# Nanobody variants against a bacterial putative pre-16S rRNA nuclease

Target, a putative pre-16S rRNA nuclease from bacteria: MIKTVLGFDFGTKYIGVAVGYTSPLMAQPLTSLIAQKGEPPWKEIDTLIKTWSPDALIVGMPLNMDGSEQPMTQSAGLFSENLKQRFHLPIFAVDERLTTIEARARLFSSGGYKALQKKAIDSVSAQLIVEMWLESTRYE

Starting nanobody (VHH), numbered sequentially along the chain: QLQLVESGGGLVQAGGSMRLSCAASRNIRNRRMGWHRQAPGKQRELVAKIDVFGTDYADSVKGRFTISRDNTKNTVYLQMNSLKVEDTAVYYCAAINLLTNENYWGQGTQVTVSS

In silico complex, binder last:
């Protein structure tokens, strides 16, 4: 049974991270990780997984507005495959179109331009990814 | 409640084409959706599925059937080409519960392929 998830907003330089819960449905931003030369920081990711003990992992898939792939789509797919191989957890994907725009809007509403730091944007984008995944689990 | 309503079924001659539609009452953008079919006297079988990662097909329909979706219309499609008599079945739209892996079903639509 899935109770806790970690969500990732994958980028080649930065990876946003958030945690989500299925009862009650909620998500919280955690952090932004730095990928060095395109290599995800696997030691830090392992630490997060050990700390939060998620039952599943969620990865944002950066698709074009028409649903077609873009270059980052392939990189996010590879990241998802590596997560599966390393941690042996179920991996789910979320169509993340517009999550960065929504993250910036959410942060600006709460704290103006000071809140628009890159680290905060990345982690709130991951929070939005988890929230979208959680919504897709509702059948009521 | 999530509701799934299939349409587009009917009678078609072998070699012909048909497109099924599944209208959903809720956002399908990040859901795993599928088409299954059940021929008389047989078990219901997966035909095709689609999620954010992509599509997957049963071997018996690869190259002939295409699953797709229009997220703005909350609709899933099954394009069926080069139809065979063996494709005759009731076709069901499904939403796969990501937490339980159980299917939520539509009512089904009959597809009959005549020779």
């Amino acid at each position: 049974m899935i109770k806790t998830v970690l969500g990732f907003d994958f980028g080649t330089k930065y990876i946003g991270v958030a945690v989500g819960y299925t009862s009650p449905l909620m998500a919280q931003p955690l952090t932004s990780l730095i990928a060095q030369k395109g290599e995800p920081p696997w030691k830090e990711i392992d630490t997060l997984i050990k700390t939060w003990s998620p039952d599943a992992l969620i990865v944002g898939m950066p698709l074009n507005m028409d649903g077609s792939e873009q270059p980052m789509t392939q990189s996010a797919g590879l990241f998802s495959e590596n997560l599966k191989q390393r941690f042996h957890l179920p991996i789910f994907a979320v169509d993340e179109r517009l999550t960065t725009i929504e993250a910036r809007a959410r942060l600006f509403s709460s704290g103006g331009y000071k809140a628009l730091q890159k680290k905060a944007i990345d982690s709130v984008s991951a929070q939005l990814i988890v929230e979208m995944w959680l919504e897709s689990t509702r059948y009521e | 409640q999530l509701q799934l309503v299939e349409s587009g079924g009917g009678l078609v001659q072998a070699g012909g084409s048909m497109r099924l539609s599944c209208a959903a009452s809720r956002n399908i953008r990040n859901r795993r959706m599928g088409w299954h079919r059940q021929a008389p006297g047989k078990q219901r079988e997966l035909v095709a599925k689609i999620d954010v990662f992509g599509t997957d097909y049963a071997d018996s329909v690869k190259g002939r059937f295409t699953i797709s979706r229009d997220n703005t219309k909350n609709t899933v499609y099954l394009q069926m080409n080069s139809l065979k008599v063996e494709d005759t079945a009731v076709y069901y739209c499904a939403a796969i519960n990501l937490l339980t892996n159980e299917n939520y079903w539509g009512q089904g639509t009959q597809v009959t392929v005549s020779s």

All structures and outcomes described here were computed, and none was verified by measurement.

## CDR1 and CDR3 near the target's termini

The first mutant carried R26Q+L99F, and its predicted affinity fell below that of the starting design. In CDR1, the binder's R26 had hydrogen-bonded to the backbone of the target's last residue, E140. In CDR3, L99 had nestled among the target's I2, T22, W133 and T137. The mutant could not be placed reliably on the target. Glutamine may have lacked the reach of arginine, or phenylalanine may have been too bulky for the leucine's site, but neither mutation was tested alone. Both were dropped.

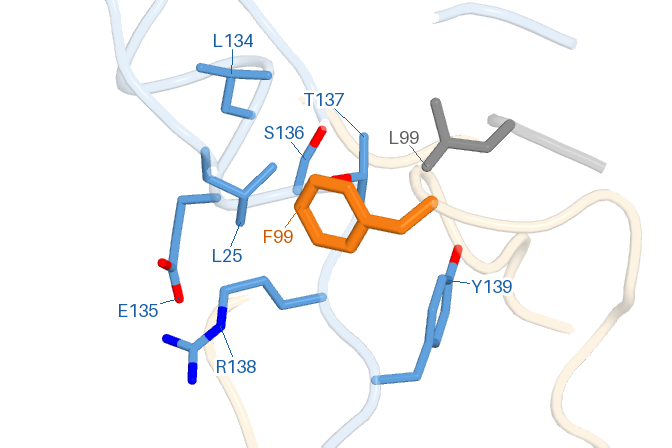
L99F laid onto the earlier design's pose, with the old side chain in gray, the new one in orange, and target residues including S136, T137 and Y139 in blue. Here and below, any dashes link polar atoms that lie close in one sampled model; some don't hold up in repeat predictions, and the text doesn't count them.

Introduced into the starting design, N101Q gave a lower predicted affinity. The binder's N101, in CDR3, had made no consistent contact with the target, yet lengthening it by a methylene left the binding mode uncertain. The contacts did not explain the loss, and the mutant was set aside.

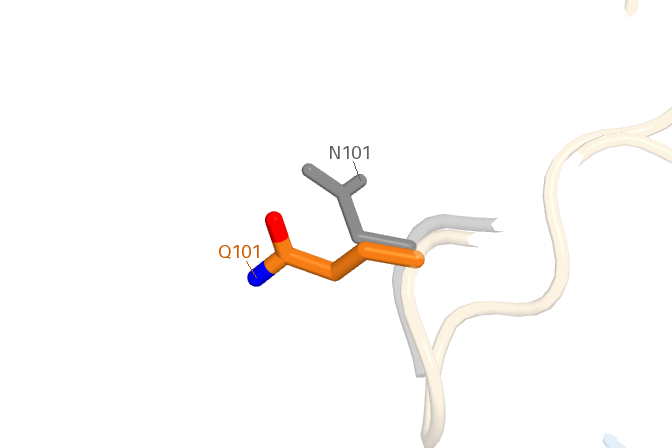
N101Q in the binder, with no target residue near enough to be drawn.

## CDR1 along the target's strand

Where N30T was made, the binder's modelled affinity slipped. N30 in CDR1 had rested against the target's V94 and hydrogen-bonded to the backbone of D95, both strand residues. No dependable complex emerged with threonine. Its hydroxyl can also form hydrogen bonds, but it sits closer to the main chain than the asparagine amide and may not have reached the same partner.

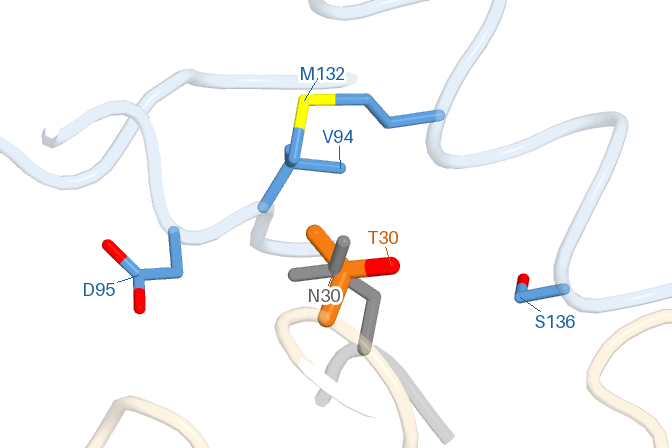
N30T beside the target's V94, D95, M132 and S136.

When the binder carried N30V instead, its expected affinity also fell below that of the start, and its position on the target was again unresolved. Valine could in principle have packed against the target's V94, but its side chain cannot hydrogen-bond to D95. Both replacements were branched at the beta carbon and lacked an amide, which suggested that the site preferred the shape or bonding geometry of asparagine. N30 stayed.

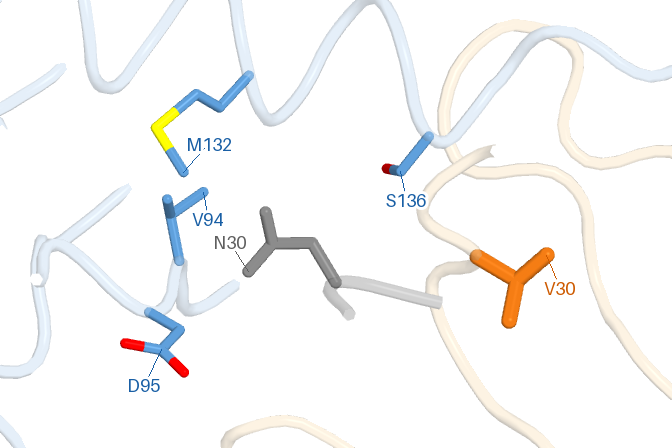
N30V superimposed on the earlier design's pose, with the target's V94, D95, M132 and S136.

R32P, further along CDR1, gave a greatly improved predicted affinity. Arginine had only grazed the target's F92, whereas proline packed against it. Elsewhere, the binder's R31 gained a salt bridge to the target's E140, and its R26 and L98 settled against the target's Y139 and S136, respectively. In exchange, the binder's L2 and R26 lost their hydrogen bonds to the target's tail, and R29 stopped packing against the target's D95.

Proline offers a compact nonpolar surface that suits an aromatic ring, and it also restricts the backbone. The spread of changes suggested that the loop's shape mattered as well as the new contact. The R32P mutant became the best design so far.

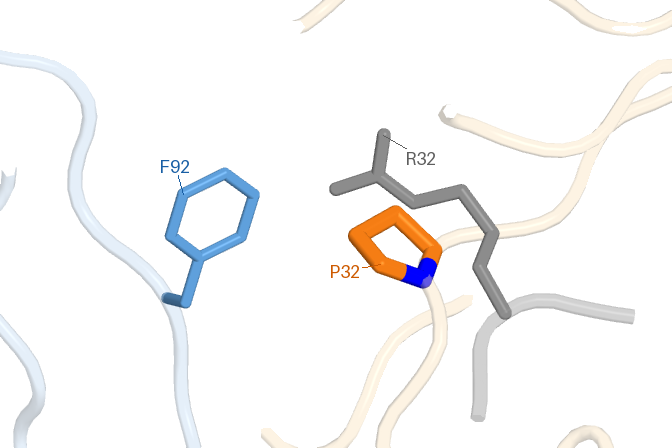
R32P next to the target's F92.

## The C-terminal side of CDR3

Where Y104H was added to the R32P design, computed affinity dropped. The binder's Y104 had hydrogen-bonded to the target's E140, while histidine found no lasting partner, plausibly because it is shorter. The binder's N97 picked up a hydrogen bond to E140, but its T100 lost contact with the target's M1. The new bond apparently did not make up for the losses, and tyrosine was retained.

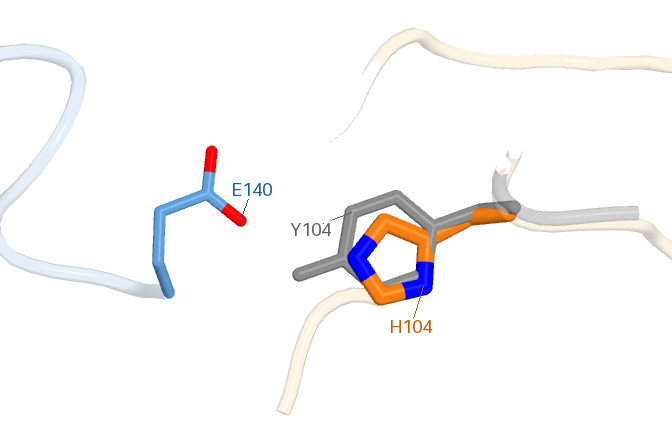
Y104H and the target's E140.

With N101I in the binder, predicted affinity rose. In the R32P design, N101 had touched only the target's P90. Isoleucine kept that contact and also reached the target's I2 and F92, a nonpolar patch that probably suited a hydrocarbon side chain better than a small amide. The binder's R29 also gained a salt bridge to the target's D95, and its L99 came against the target's M1. R32P+N101I became the best design so far.

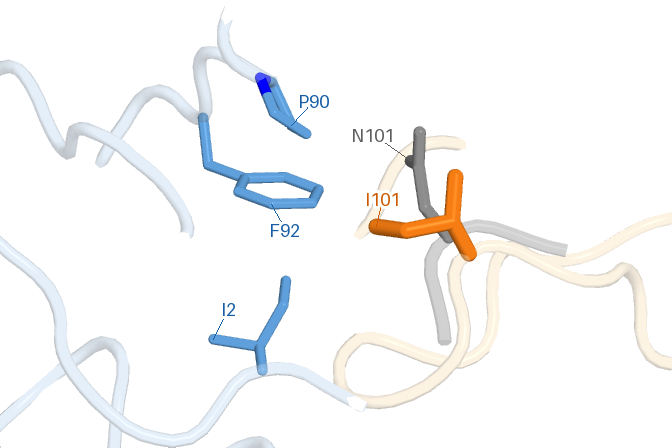
N101I among the target's I2, P90 and F92.

## CDR2 at the strand and CDR3 at the termini

Introduced into that design, V52N gave a severely compromised predicted affinity. The binder's V52, in CDR2, had lain against the target's M61, A93 and D95, and with asparagine there the complex had no well-defined arrangement. A polar amide pays a cost for leaving water, which may have gone unrecovered in this mutant. The best design so far was unchanged.

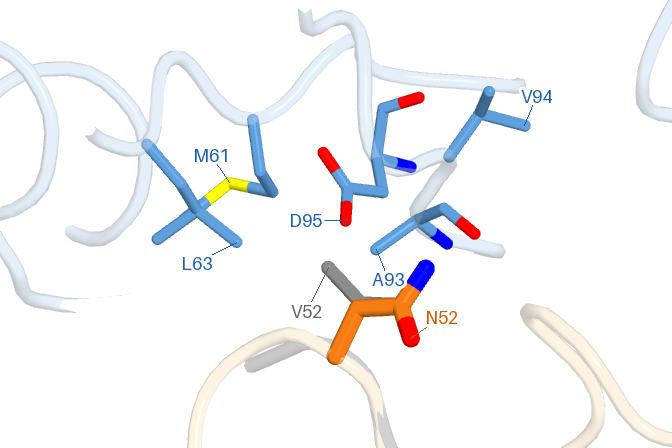
V52N overlaid on the earlier design's pose, with the target's M61, L63, A93, V94 and D95.

Where N97S was made in CDR3, modelled affinity declined. The binder's N97 had packed against the target's E140, and serine replaced that contact with a hydrogen bond to the same residue. A bond to a terminal glutamate must compete with water, so it may have been worth less than the packing of the larger side chain. N97 was kept.

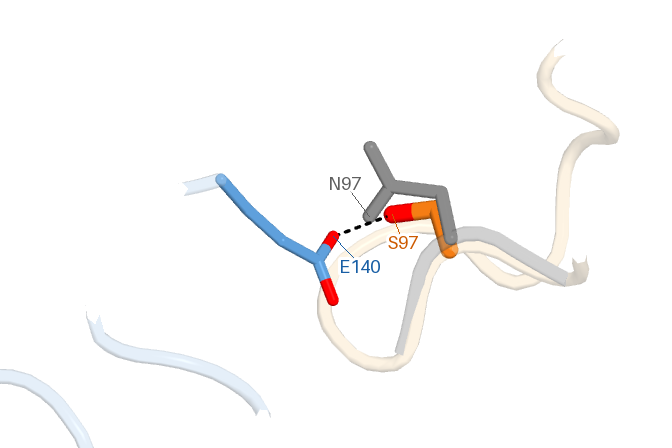
N97S beside the target's E140.

When the binder carried V52N+I101Q, its predicted affinity rose above that of R32P+N101I. N52 gave up the valine's contacts with the target's M61 and D95, but stayed against A93 and hydrogen-bonded to its backbone, a pairing that suits an amide beside a strand. Q101 still touched the target's I2 but no longer P90 or F92. The binder's R29 also regained its packing against the target's D95.

N52 had fared badly alongside I101, and Q101 had fared poorly in the starting design, so their value appeared to depend on context. Perhaps glutamine let the binder sit where N52 could satisfy its amide, although the contacts did not establish this, and I101Q was never tested alone. Both mutations were carried forward with P32 in the best design so far.

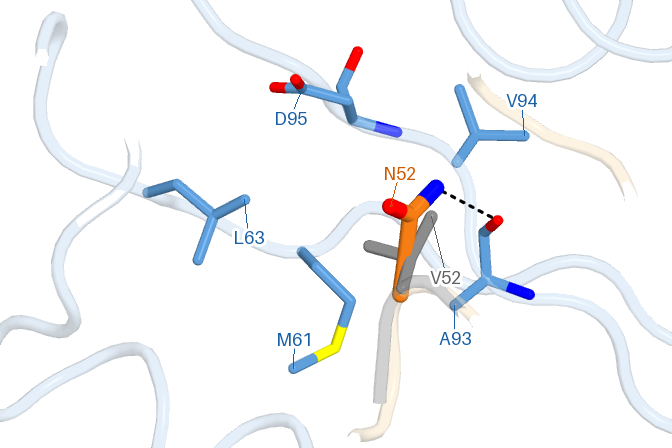
V52N with the target's M61, L63, A93, V94 and D95.

Introduced into CDR3 of this design, L98I gave a much weaker computed affinity. Like leucine, isoleucine lay against the target's F92, W133, S136 and T137 and made a backbone hydrogen bond to E140. The only contact lost was elsewhere, the packing of the binder's R29 against the target's D95, which hardly explained so large a drop. Moving the branch next to the backbone may have strained the loop or worsened the fit. Leucine stayed.

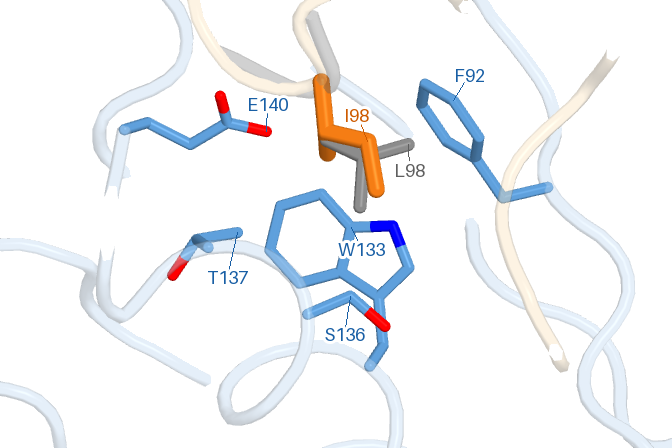
L98I among the target's F92, W133, S136, T137 and E140.

Where N52K+N97Y was made, expected affinity fell steeply, and the mutant had no convincing placement on the target. The binder's N52 had bonded to the backbone of the target's A93, while N97 had by then only brushed the target's E140. A long, charged lysine might have fitted poorly against the strand, or tyrosine might have crowded the target's tail. Their effects could not be separated, and neither was kept.

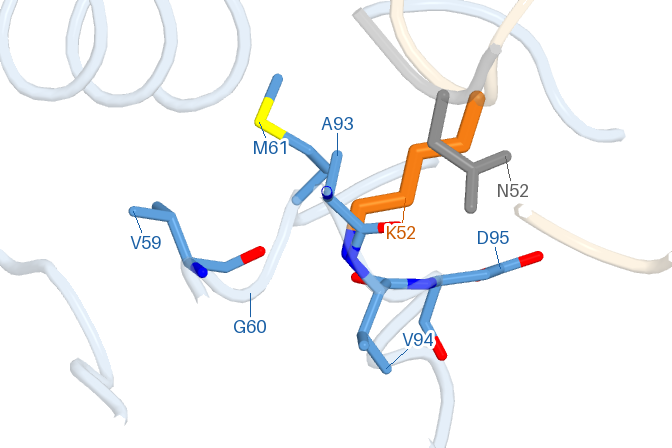
N52K laid onto the earlier design's pose, near target residues including M61, A93, V94 and D95.

With Q101L+Y104N in CDR3, the binder's predicted affinity fell sharply. Q101 had leaned on the target's I2, and Y104 had made only marginal contact with the target's E140. The mutant's orientation was too uncertain to assign new contacts. The result recalled the earlier pairing of N52 with a hydrophobic residue at 101, but removing the aromatic ring at 104 could equally have unsettled CDR3. The pair was discarded.

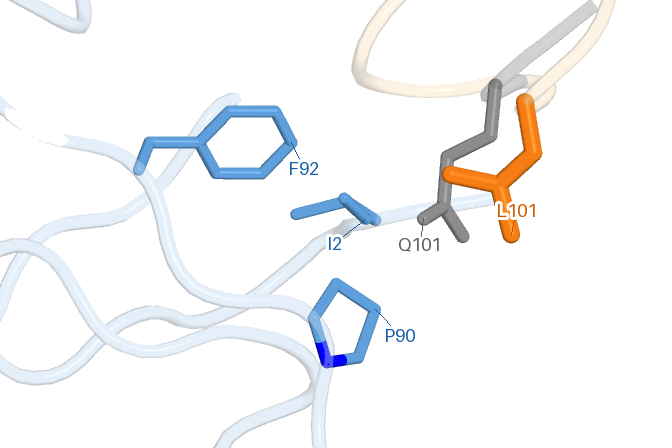
Q101L superimposed on the earlier design's pose, with the target's I2, P90 and F92.

Back in CDR2, N52I gave a far lower modelled affinity. Isoleucine spread across the target's M61, A93, V94 and D95, but lost the asparagine's hydrogen bond to the A93 backbone. With Q101 present in the binder, that directional bond seemed to be worth more than broader packing. N52 remained.

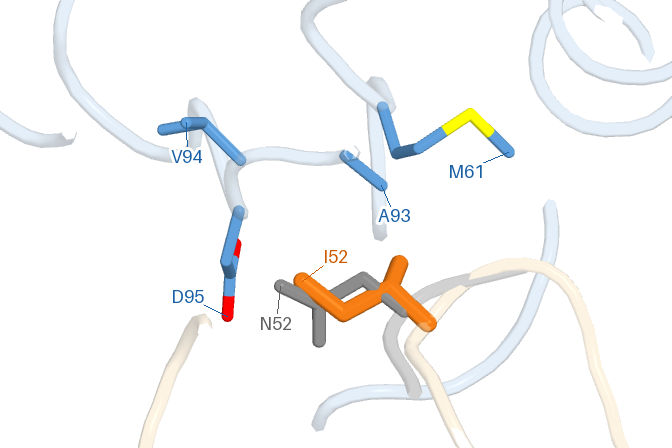
N52I beside the target's M61, A93, V94 and D95.

## CDR1 at the target's C-terminal tail

Where R31L was made, predicted affinity dropped by a wide margin. The binder's R31 had hydrogen-bonded to the backbone of the target's S136 and formed a salt bridge with E140. Leucine could do neither and lay against the target's Y139 instead, joined there by the binder's L2 and Y104. Meanwhile, the binder's L98 lost its backbone hydrogen bond to E140, and L99 parted from the target's M1. Arginine probably helped hold the tail in an arrangement that also served CDR3, and it was retained.

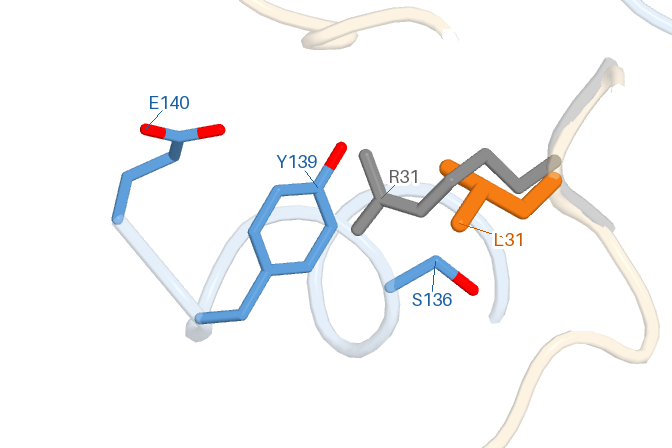
R31L with the target's S136, Y139 and E140.

## The interface as a whole

The best design overall differed from the start by R32P+V52N+N101Q. It was predicted to bind far better, and its interface was modelled with confidence.

Its sequence: QLQLVESGGGLVQAGGSMRLSCAASRNIRNRPMGWHRQAPGKQRELVAKIDNFGTDYADSVKGRFTISRDNTKNTVYLQMNSLKVEDTAVYYCAAINLLTQENYWGQGTQVTVSS

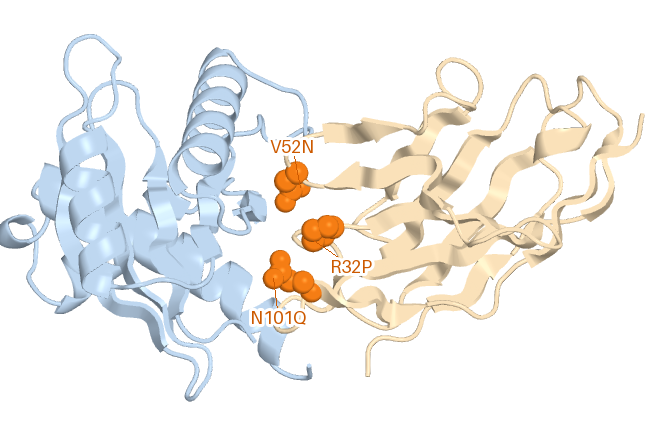
The whole final complex, with the target in pale blue, the binder in pale orange and the side chains that differ from the start as orange spheres.

The predictions favored a binder that engaged both the target's I91 to D95 strand and the surface around its termini. Along the strand, they favored proline at binder position 32 against F92, and short amides at 30 and 52 bonding to the backbones of D95 and A93. The binder's R29 paired with the target's D95, and its aromatic F53 covered the target's M61, S80 and I91 to A93, although neither position was varied.

Toward the termini, the predictions favored arginine at binder position 31 for the target's S136 and E140, and leucine at 98 against F92, W133, S136 and T137. The binder's L99 spanned both ends of the target and made a backbone hydrogen bond with I2, while T100 and Q101 rested on the target's M1 and I2. Binder positions 52 and 101 were best treated as a pair: valine with isoleucine did well, and asparagine with glutamine did better.

The predictions disfavored beta-branched residues at binder positions 30 and 98, leucine at 31, serine at 97, histidine at 104, and the mixed pairings of N52 with I101 or I52 with Q101. In the final design, they consistently preferred the polar anchors at 31 and 52 to the extra hydrophobic contact offered in their place.